# A nanobody against a nucleoside diphosphate kinase regulator

An aspartate, flanked on its loop by an isoleucine and a glutamate, marks this site on the nucleoside diphosphate kinase regulator from Erythrobacteraceae. All structures and outcomes here come from computed complexes and their scoring, not from measurement.

Target: MSNADQSRPAIHLLDSEADRIADLAYMSKAKAPQAAARLIEEIDRAQIHTSDSLPDDVVTMLSEVDFIDENSGTSRSVTLVWPSEANIDEGRLSILSLVGSGLIGMQQGSSIEWPDRSDTPHILRIEKVSQPARPATEGDNSL

Starting nanobody: DVQLQASGGGSVQAGGSLRLSCVASQNISNAVLVGWYRQVPGSQRERVALIFLEFIYYAGSVEGRFTISRDNAKNSIYLQMNNLKPEDSAVYYCRAKFRKAYWGQGTQVTVSS

Predicted starting complex, target first:
């Protein structure tokens, strides 16, 4: 067993999303090299699930993710989306962003680490994963 | 509800500077983004500058001339506007988004040639 594999658990991906995420990562090496490299590495070691076997608290596409910066205690929320659906004004964060590439497939309670400008790591802990739900009668929830 | 109060607008000649301020009624460190937008009558609002997480974005027309900043201790968002041009004349609005977005009332900037 490699020492690197023991320090970070594999991410969890839906089988319906995994191929699209992989294609995106390979196509984006030039434009988003850090996010692409991270996605490629994590996809190679990911656990692939059907929708029935995926835990409910795993970040998938369109998940709303509440996370906390453990250094400051600041809590924030973003929605993880495909790049064509990104809207920074509305907190819709592309999977090809630095933060978005770190969130995909992570389970509630997991942490990601990113360097800031001073190379001091920010540790962001996932506090809650919410899947967007649409009831069978959409009229009740259309605002 | 979060209330945002924008100030610092006014009239200035081209080439001049203004500093806009926006004070929030509560802690903005939890906002996922803060920003400045502007609107000329009859036009749609446009993004001027925003801070999203640790990233800063500017409209191309203001890059190099405007600087957005925030001071979480003062619950304030700032826009330093240098080398102002007549096309910068607009009502400027600050915005903070948590799960819901809140807008300031706007402050008029008028740049004369």
């Amino acid at each position: 067993m490699s020492n690197a594999d023991q320090s970070r658990p594999a991410i969890h991906l839906l089988d319906s999303e995994a191929d699209r995420i992989a294609d995106l990562a390979y196509m984006s090496k030039a434009k988003a090299p850090q996010a692409a490299a991270r996605l490629i590495e994590e996809i190679d070691r990911a656990q692939i699930h059907t929708s029935d076997s995926l835990p409910d608290d795993v970040v998938t596409m369109l998940s709303e993710v509440d996370f906390i910066d453990e250094n400051s205690g600041t809590s924030r929320s973003v929605t993880l989306v495909w790049p064509s659906e990104a809207n920074i004004d509305e907190g819709r964060l592309s999977i090809l962003s630095l933060v978005g590439s770190g969130l995909i497939g992570m389970q509630q309670g997991s942490s990601i680490e990113w360097p800031d400008r001073s190379d001091t790591p920010h540790i962001l802990r996932i506090e809650k994963v919410s899947q967007p739900a649409r009831p069978a009668t959409e009229g009740d929830n259309s605002l | 509800d979060v209330q945002l109060q924008a100030s610092g607008g006014g009239s200035v000649q081209a080439g001049g500077s203004l500093r806009l301020s926006c004070v929030a009624s509560q802690n903005i460190s939890n906002a996922v983004l803060v920003g400045w937008y502007r609107q000329v009558p009859g036009s749609q609002r446009e993004r001027v500058a925003l801070i999203f997480l640790e990233f800063i974005y500017y409209a191309g027309s203001v890059e190099g001339r405007f600087t957005i900043s925030r001071d979480n201790a003062k619950n304030s968002i700032y826009l330093q506007m240098n080398n102002l041009k007549p096309e910068d004349s607009a009502v400027y609005y600050c915005r903070a988004k948590f799960r819901k977005a809140y807008w300031g009332q706007g402050t008029q900037v008028t740049v004369s040639s």

Numbering is sequential along each chain, not an antibody scheme. The aspartate, target Asp89, meets binder Tyr37, Arg47 and Arg95. The binder's CDR2 covers target Ile88 and nearby hydrophobic residues, CDR1 lies along target Arg76, and CDR3 reaches target Glu64, Asp66 and Glu90. Each mutant is made from the template, the best design so far.

## L33A, L53F and Y57E

Together, L33A, L53F and Y57E are predicted to be severely damaging. In the template, binder Leu33 rests on target Asp89, Tyr57 on Ile88, and Leu53 among Phe67, Arg76, Val99 and Trp114. All these contacts may suffer, but the mutant cannot be placed reliably.

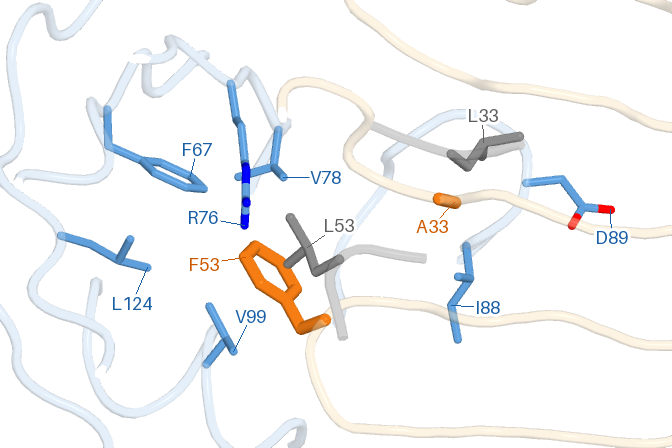
L53F and L33A (old side chains gray, new orange) with target residues in blue, including Phe67, Asp89 and Val99. Each close-up shows one of several predicted models, with close polar atoms joined by dashes; the discussion ignores those that don't recur across predictions.

## Y57E and F98W

The Y57E, F98W mutant is superior by the score and becomes the template. Binder Glu57 still lies against target Ile88, while Trp98 grazes Ser77 where phenylalanine had no stable partner. Binder Arg47 gains contact with target Ile88, and Phe52 with Gly91 and Arg92, although Leu53 and Glu54 lose some packing. Closer seating around the target loop may explain the gain, which neither edit can claim alone.

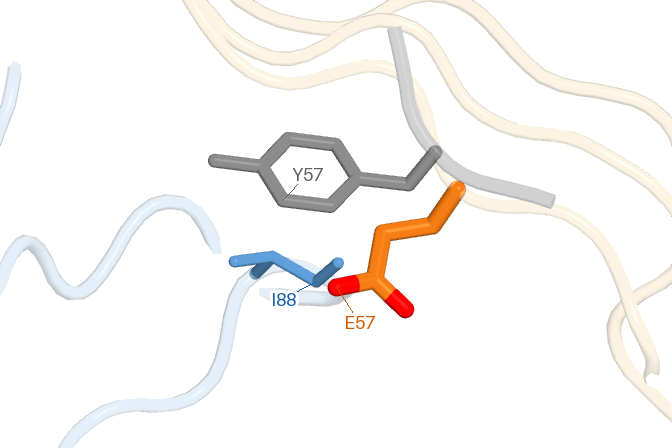
Y57E beside target Ile88.

## A31V, L33I and L53A

A31V, L33I and L53A are expected to reduce affinity sharply, and no dependable complex emerges. Alanine probably cannot replace binder Leu53 against target Val78, Leu93 and Val99. The β-branched residues at binder positions 31 and 33 may also fit poorly near target Arg76 and Asp89.

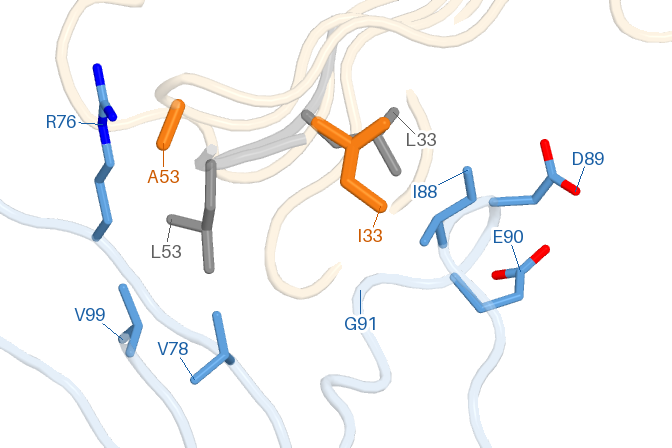
L53A and L33I overlaid on the template's pose, with target Val78, Asp89 and Val99.

## N30Y, L50F and F52V

With N30Y, L50F and F52V, the mutant is far inferior by the score and its placement is uncertain. Binder Asn30 normally hydrogen-bonds to the target Ser75 backbone, while Leu50 and Phe52 share target Ile88. Valine plausibly falls short of the ring's reach across target Val78 and Gly91 to Leu93.

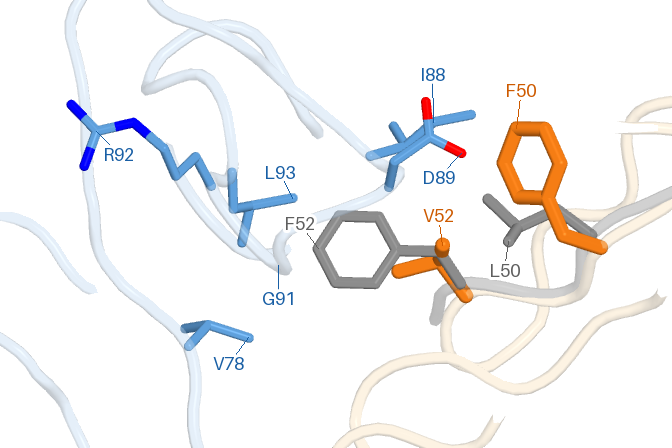
F52V and L50F on the template's pose, with target Val78, Ile88 and Leu93.

## S29L, E54D and I56T

Heavy damage is predicted for S29L, E54D and I56T, with no trustworthy binding mode. In the template, binder Ser29 and Glu54 make backbone hydrogen bonds with target Arg76 and Arg117 respectively, and Ile56 has no lasting partner. These contacts do not explain the loss.

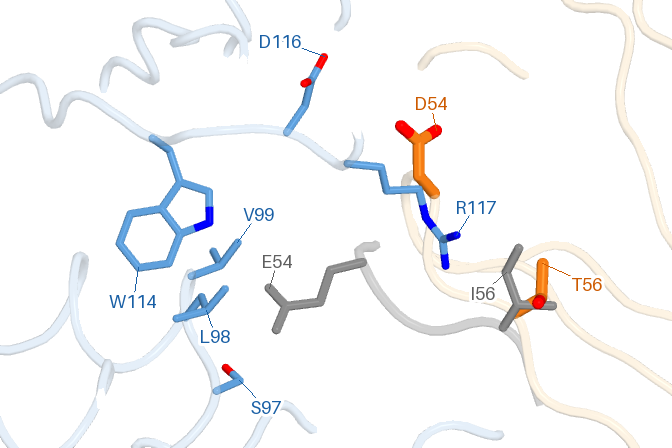
E54D and I56T on the template's pose, with target Trp114, Asp116 and Arg117.

## S29N and L53F

S29N with L53F is expected to reduce affinity greatly, leaving the geometry unresolved. Binder Ser29 bonds to target Arg76 through the backbone, which asparagine could also do. A ring replacing binder Leu53 may crowd target Val78, Leu93 and Val99. Both larger and smaller replacements have fared badly there, though never alone.

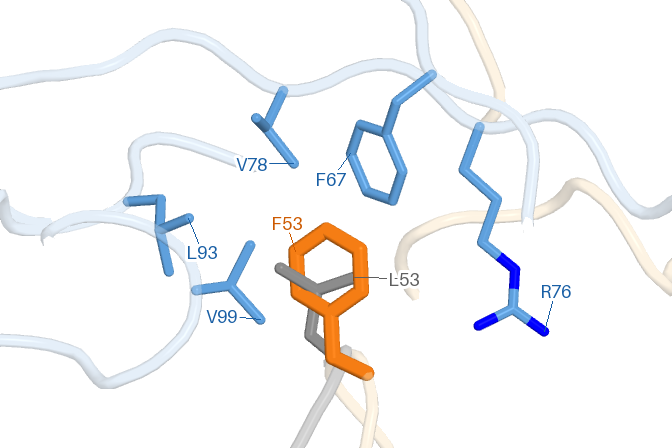
L53F on the template's pose, with target Val78, Leu93 and Val99.

## S29Q, L33A and E57Y

S29Q, L33A and E57Y are predicted to be advantageous and are carried forward. Binder Gln29 keeps the backbone bond to target Arg76, and its longer side chain reaches Thr74. Binder Ala33 only brushes the Asp89 loop, and the restored Tyr57 covers target Ile88. Target Arg76 gains a backbone bond with binder Ala31 and a salt bridge with Glu54, while Phe52 sheds some packing. A better hold on this target strand may outweigh the losses.

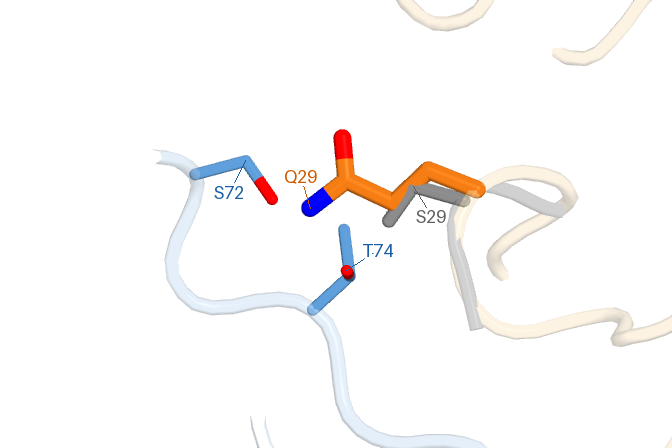
S29Q with target Ser72 and Thr74.

## L50H, F55W and R95K

The combination of L50H, F55W and R95K is much inferior by the score and yields no convincing complex. Histidine brings polarity where binder Leu50 meets target Ile88, and tryptophan adds bulk where Phe55 meets Trp114. Lysine may not reproduce binder Arg95's double grip on target Glu90 and the Asp89 backbone.

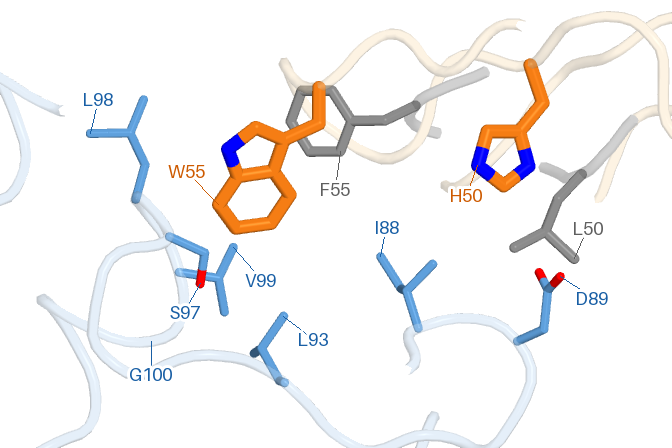
F55W and L50H with target Ile88, Leu98 and Val99.

## I28L and K97P

A steep reduction in affinity is expected from I28L and K97P. Binder Ile28 has no regular target contact, whereas Lys97 lies against target Glu90. Proline removes a positive charge near that acid and could distort CDR3, though the model is too uncertain to show this.

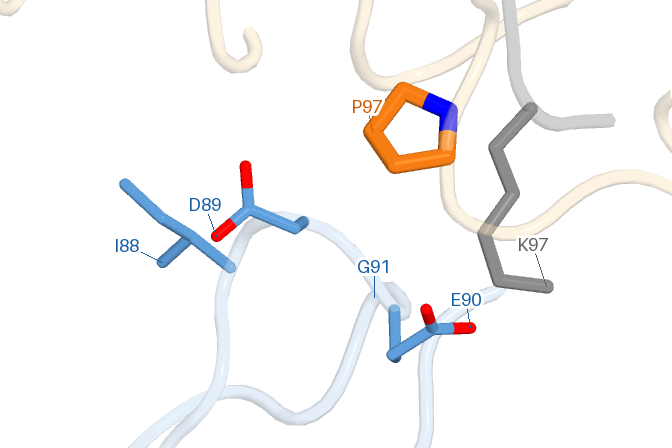
K97P on the template's pose, with target Asp89 and Glu90.

## N30R and E54G

N30R plus E54G is predicted to be highly damaging, with no settled orientation. Glycine cannot keep binder Glu54's salt bridge to target Arg76. Replacing binder Asn30 risks its bond to the target Ser75 backbone and puts positive charge near that same arginine.

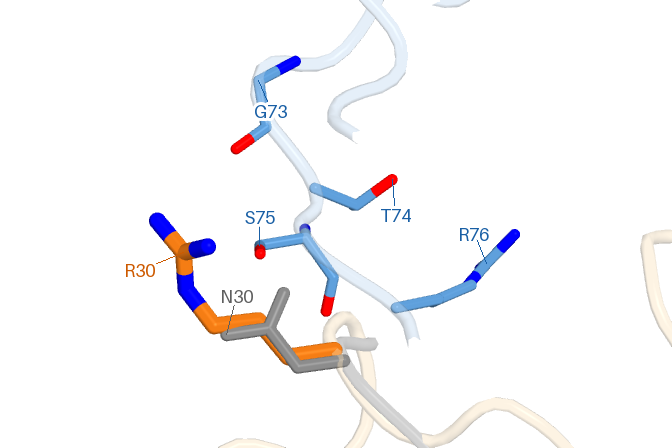
N30R on the template's pose, with target Ser75 and Arg76.

## Q29L and A33S

By the score, Q29L with A33S is greatly inferior, and its position on the target is unclear. Leucine removes binder Gln29's amide beside target Thr74, while Ser33 adds a hydroxyl near target Ile88 and Asp89. Either change in polarity could be responsible.

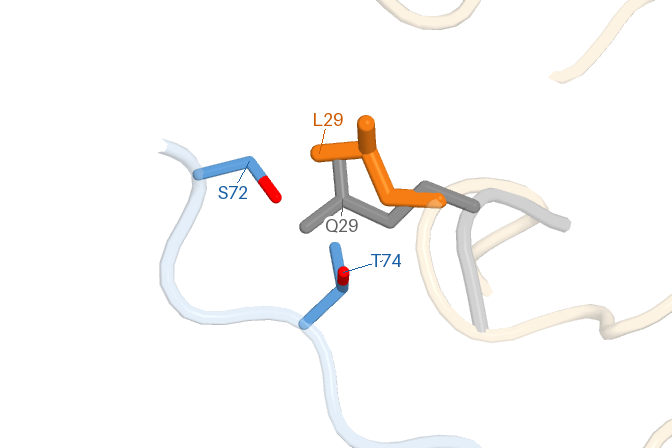
Q29L with target Ser72 and Thr74.

## I28L and F55R

I28L and F55R are expected to enhance affinity, and both enter the template. Binder residue 28 has no consistent target contact before or after. Arg55 gives up the phenylalanine's packing against target Trp114 without finding a stable partner, and binder Leu53 leaves target Phe67. The contacts do not account for the gain.

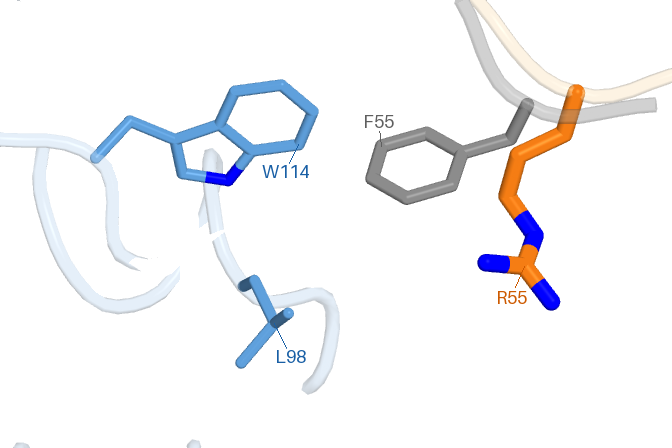
F55R with target Leu98 and Trp114.

## F52R and R95K

The prediction for F52R with R95K is severe damage, without a credible arrangement. Binder Phe52 covers target Ile88, Gly91 and Leu93, a nonpolar patch probably unsuited to a charge. Binder Lys95 may also loosen the hold on target Asp89.

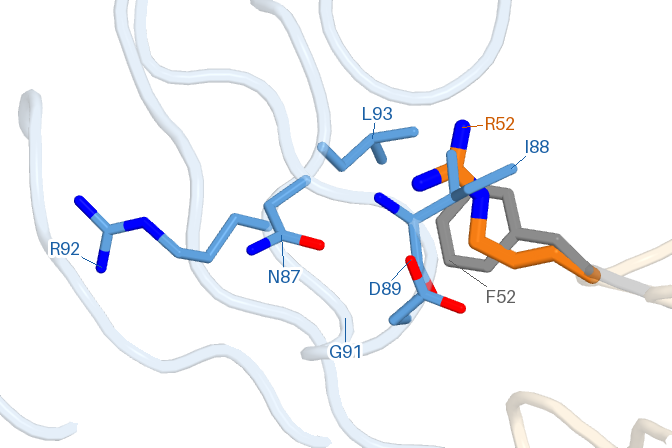
F52R on the template's pose, with target Ile88, Gly91 and Leu93.

## E54L, R95L and K97I

E54L, R95L and K97I give a mutant far inferior by the score, which cannot be positioned with confidence. Binder Glu54 no longer has a steady partner in this template. The likelier cause is stripping the charges of binder Arg95 and Lys97 from beside target Asp89 and Glu90.

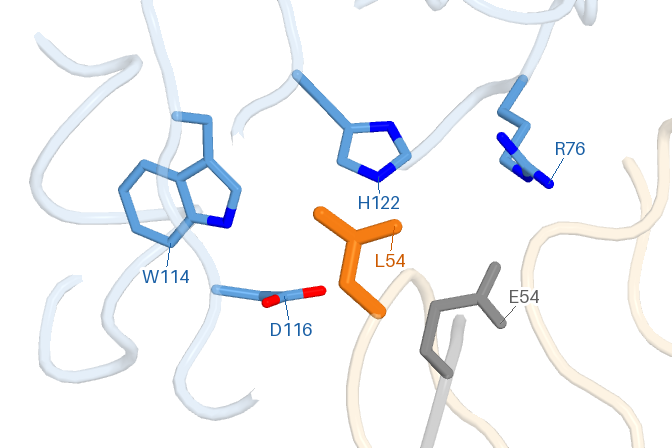
E54L with target Arg76, Trp114 and His122.

## N30W and A31Y

Affinity is expected to fall steeply with N30W and A31Y. Binder Asn30 sits against target Ser75 and bonds to its backbone, and Ala31 skims target Arg76. Two large aromatics may not fit along this strand, but no reliable structure confirms it.

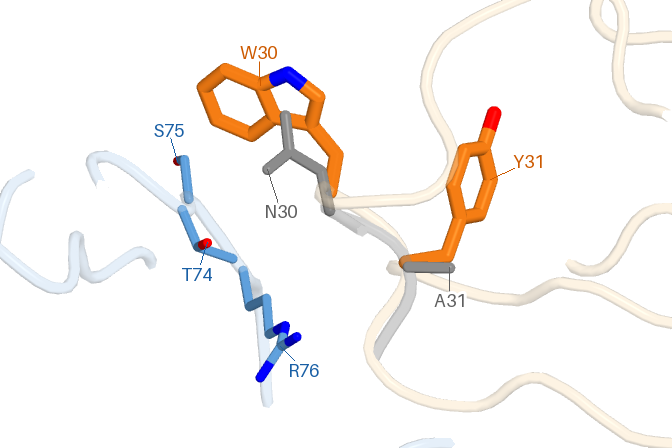
N30W and A31Y on the template's pose, with target Thr74, Ser75 and Arg76.

## N30K and R95K

N30K with R95K is inferior by the score. Binder Lys30 loses asparagine's bond to the target Ser75 backbone and scarcely meets the strand. Binder Lys95 keeps the salt bridge to target Glu90 but loses the Asp89 backbone bond, and Arg47 and Phe52 lose some packing. Charge alone seems not to replace those hydrogen bonds.

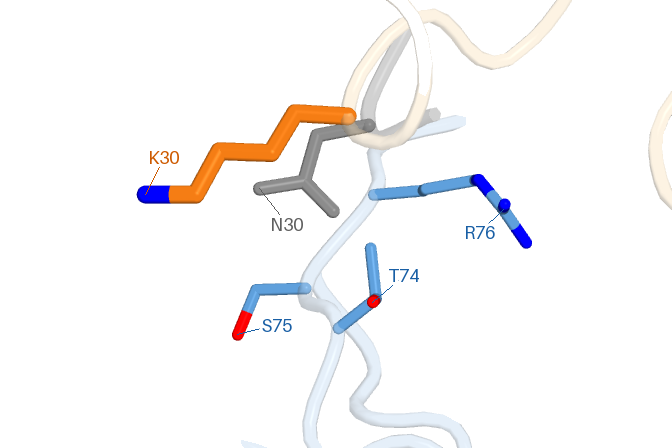
N30K with target Thr74, Ser75 and Arg76.

## N30S, L50T and F52H

N30S, L50T and F52H are predicted to be very damaging, leaving the binding mode in doubt. Binder Ser30 may be too short to reach target Ser75. Smaller, more polar replacements for binder Leu50 and Phe52 probably cover target Ile88 and Leu93 less well.

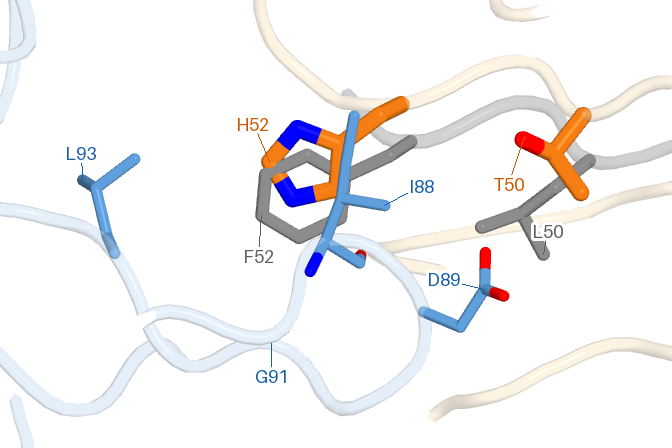
F52H and L50T with target Ile88, Gly91 and Leu93.

## What the predictions favor

The best design comes from the I28L, F55R mutant and differs from the start by I28L, S29Q, L33A, F55R and F98W. It is far superior to the start by the score, although its interface is modelled with only moderate confidence.

Final nanobody: DVQLQASGGGSVQAGGSLRLSCVASQNLQNAVAVGWYRQVPGSQRERVALIFLERIYYAGSVEGRFTISRDNAKNSIYLQMNNLKPEDSAVYYCRAKWRKAYWGQGTQVTVSS

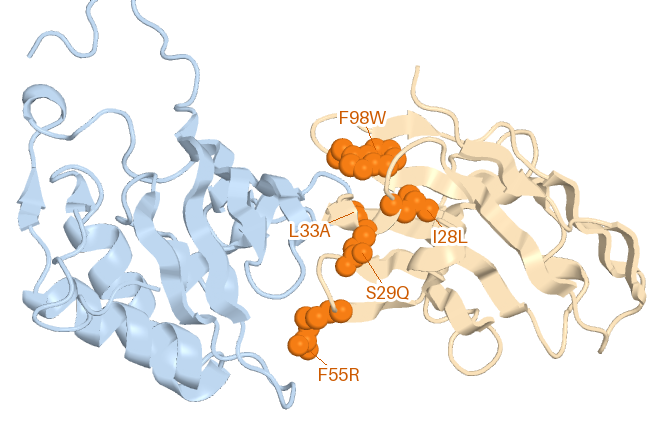
The final complex, with the target pale blue, the binder pale orange and changed side chains as orange spheres.

The predictions favor hydrogen-bond donors and positive charges facing the target's acids: binder Tyr37 and Arg47 at Asp89, Arg95 and Lys97 at Glu90, and Arg99 at Glu64 and Asp66. Of these, only positions 95 and 97 are tested, and arginine appears preferable to lysine at 95. Target Ile88 suits nonpolar cover from binder Leu50, Phe52 and Tyr57. Along target Thr74 to Arg76, the models favor amides, binder Gln29 and Asn30.

They disfavor polar residues at binder positions 50 and 52, bulky or basic residues at 30, and loss of charge at 95 and 97. Binder Leu53 also seems worth keeping, although it is not among the final contacts. Every mutant combines edits, so each single-position preference remains an inference.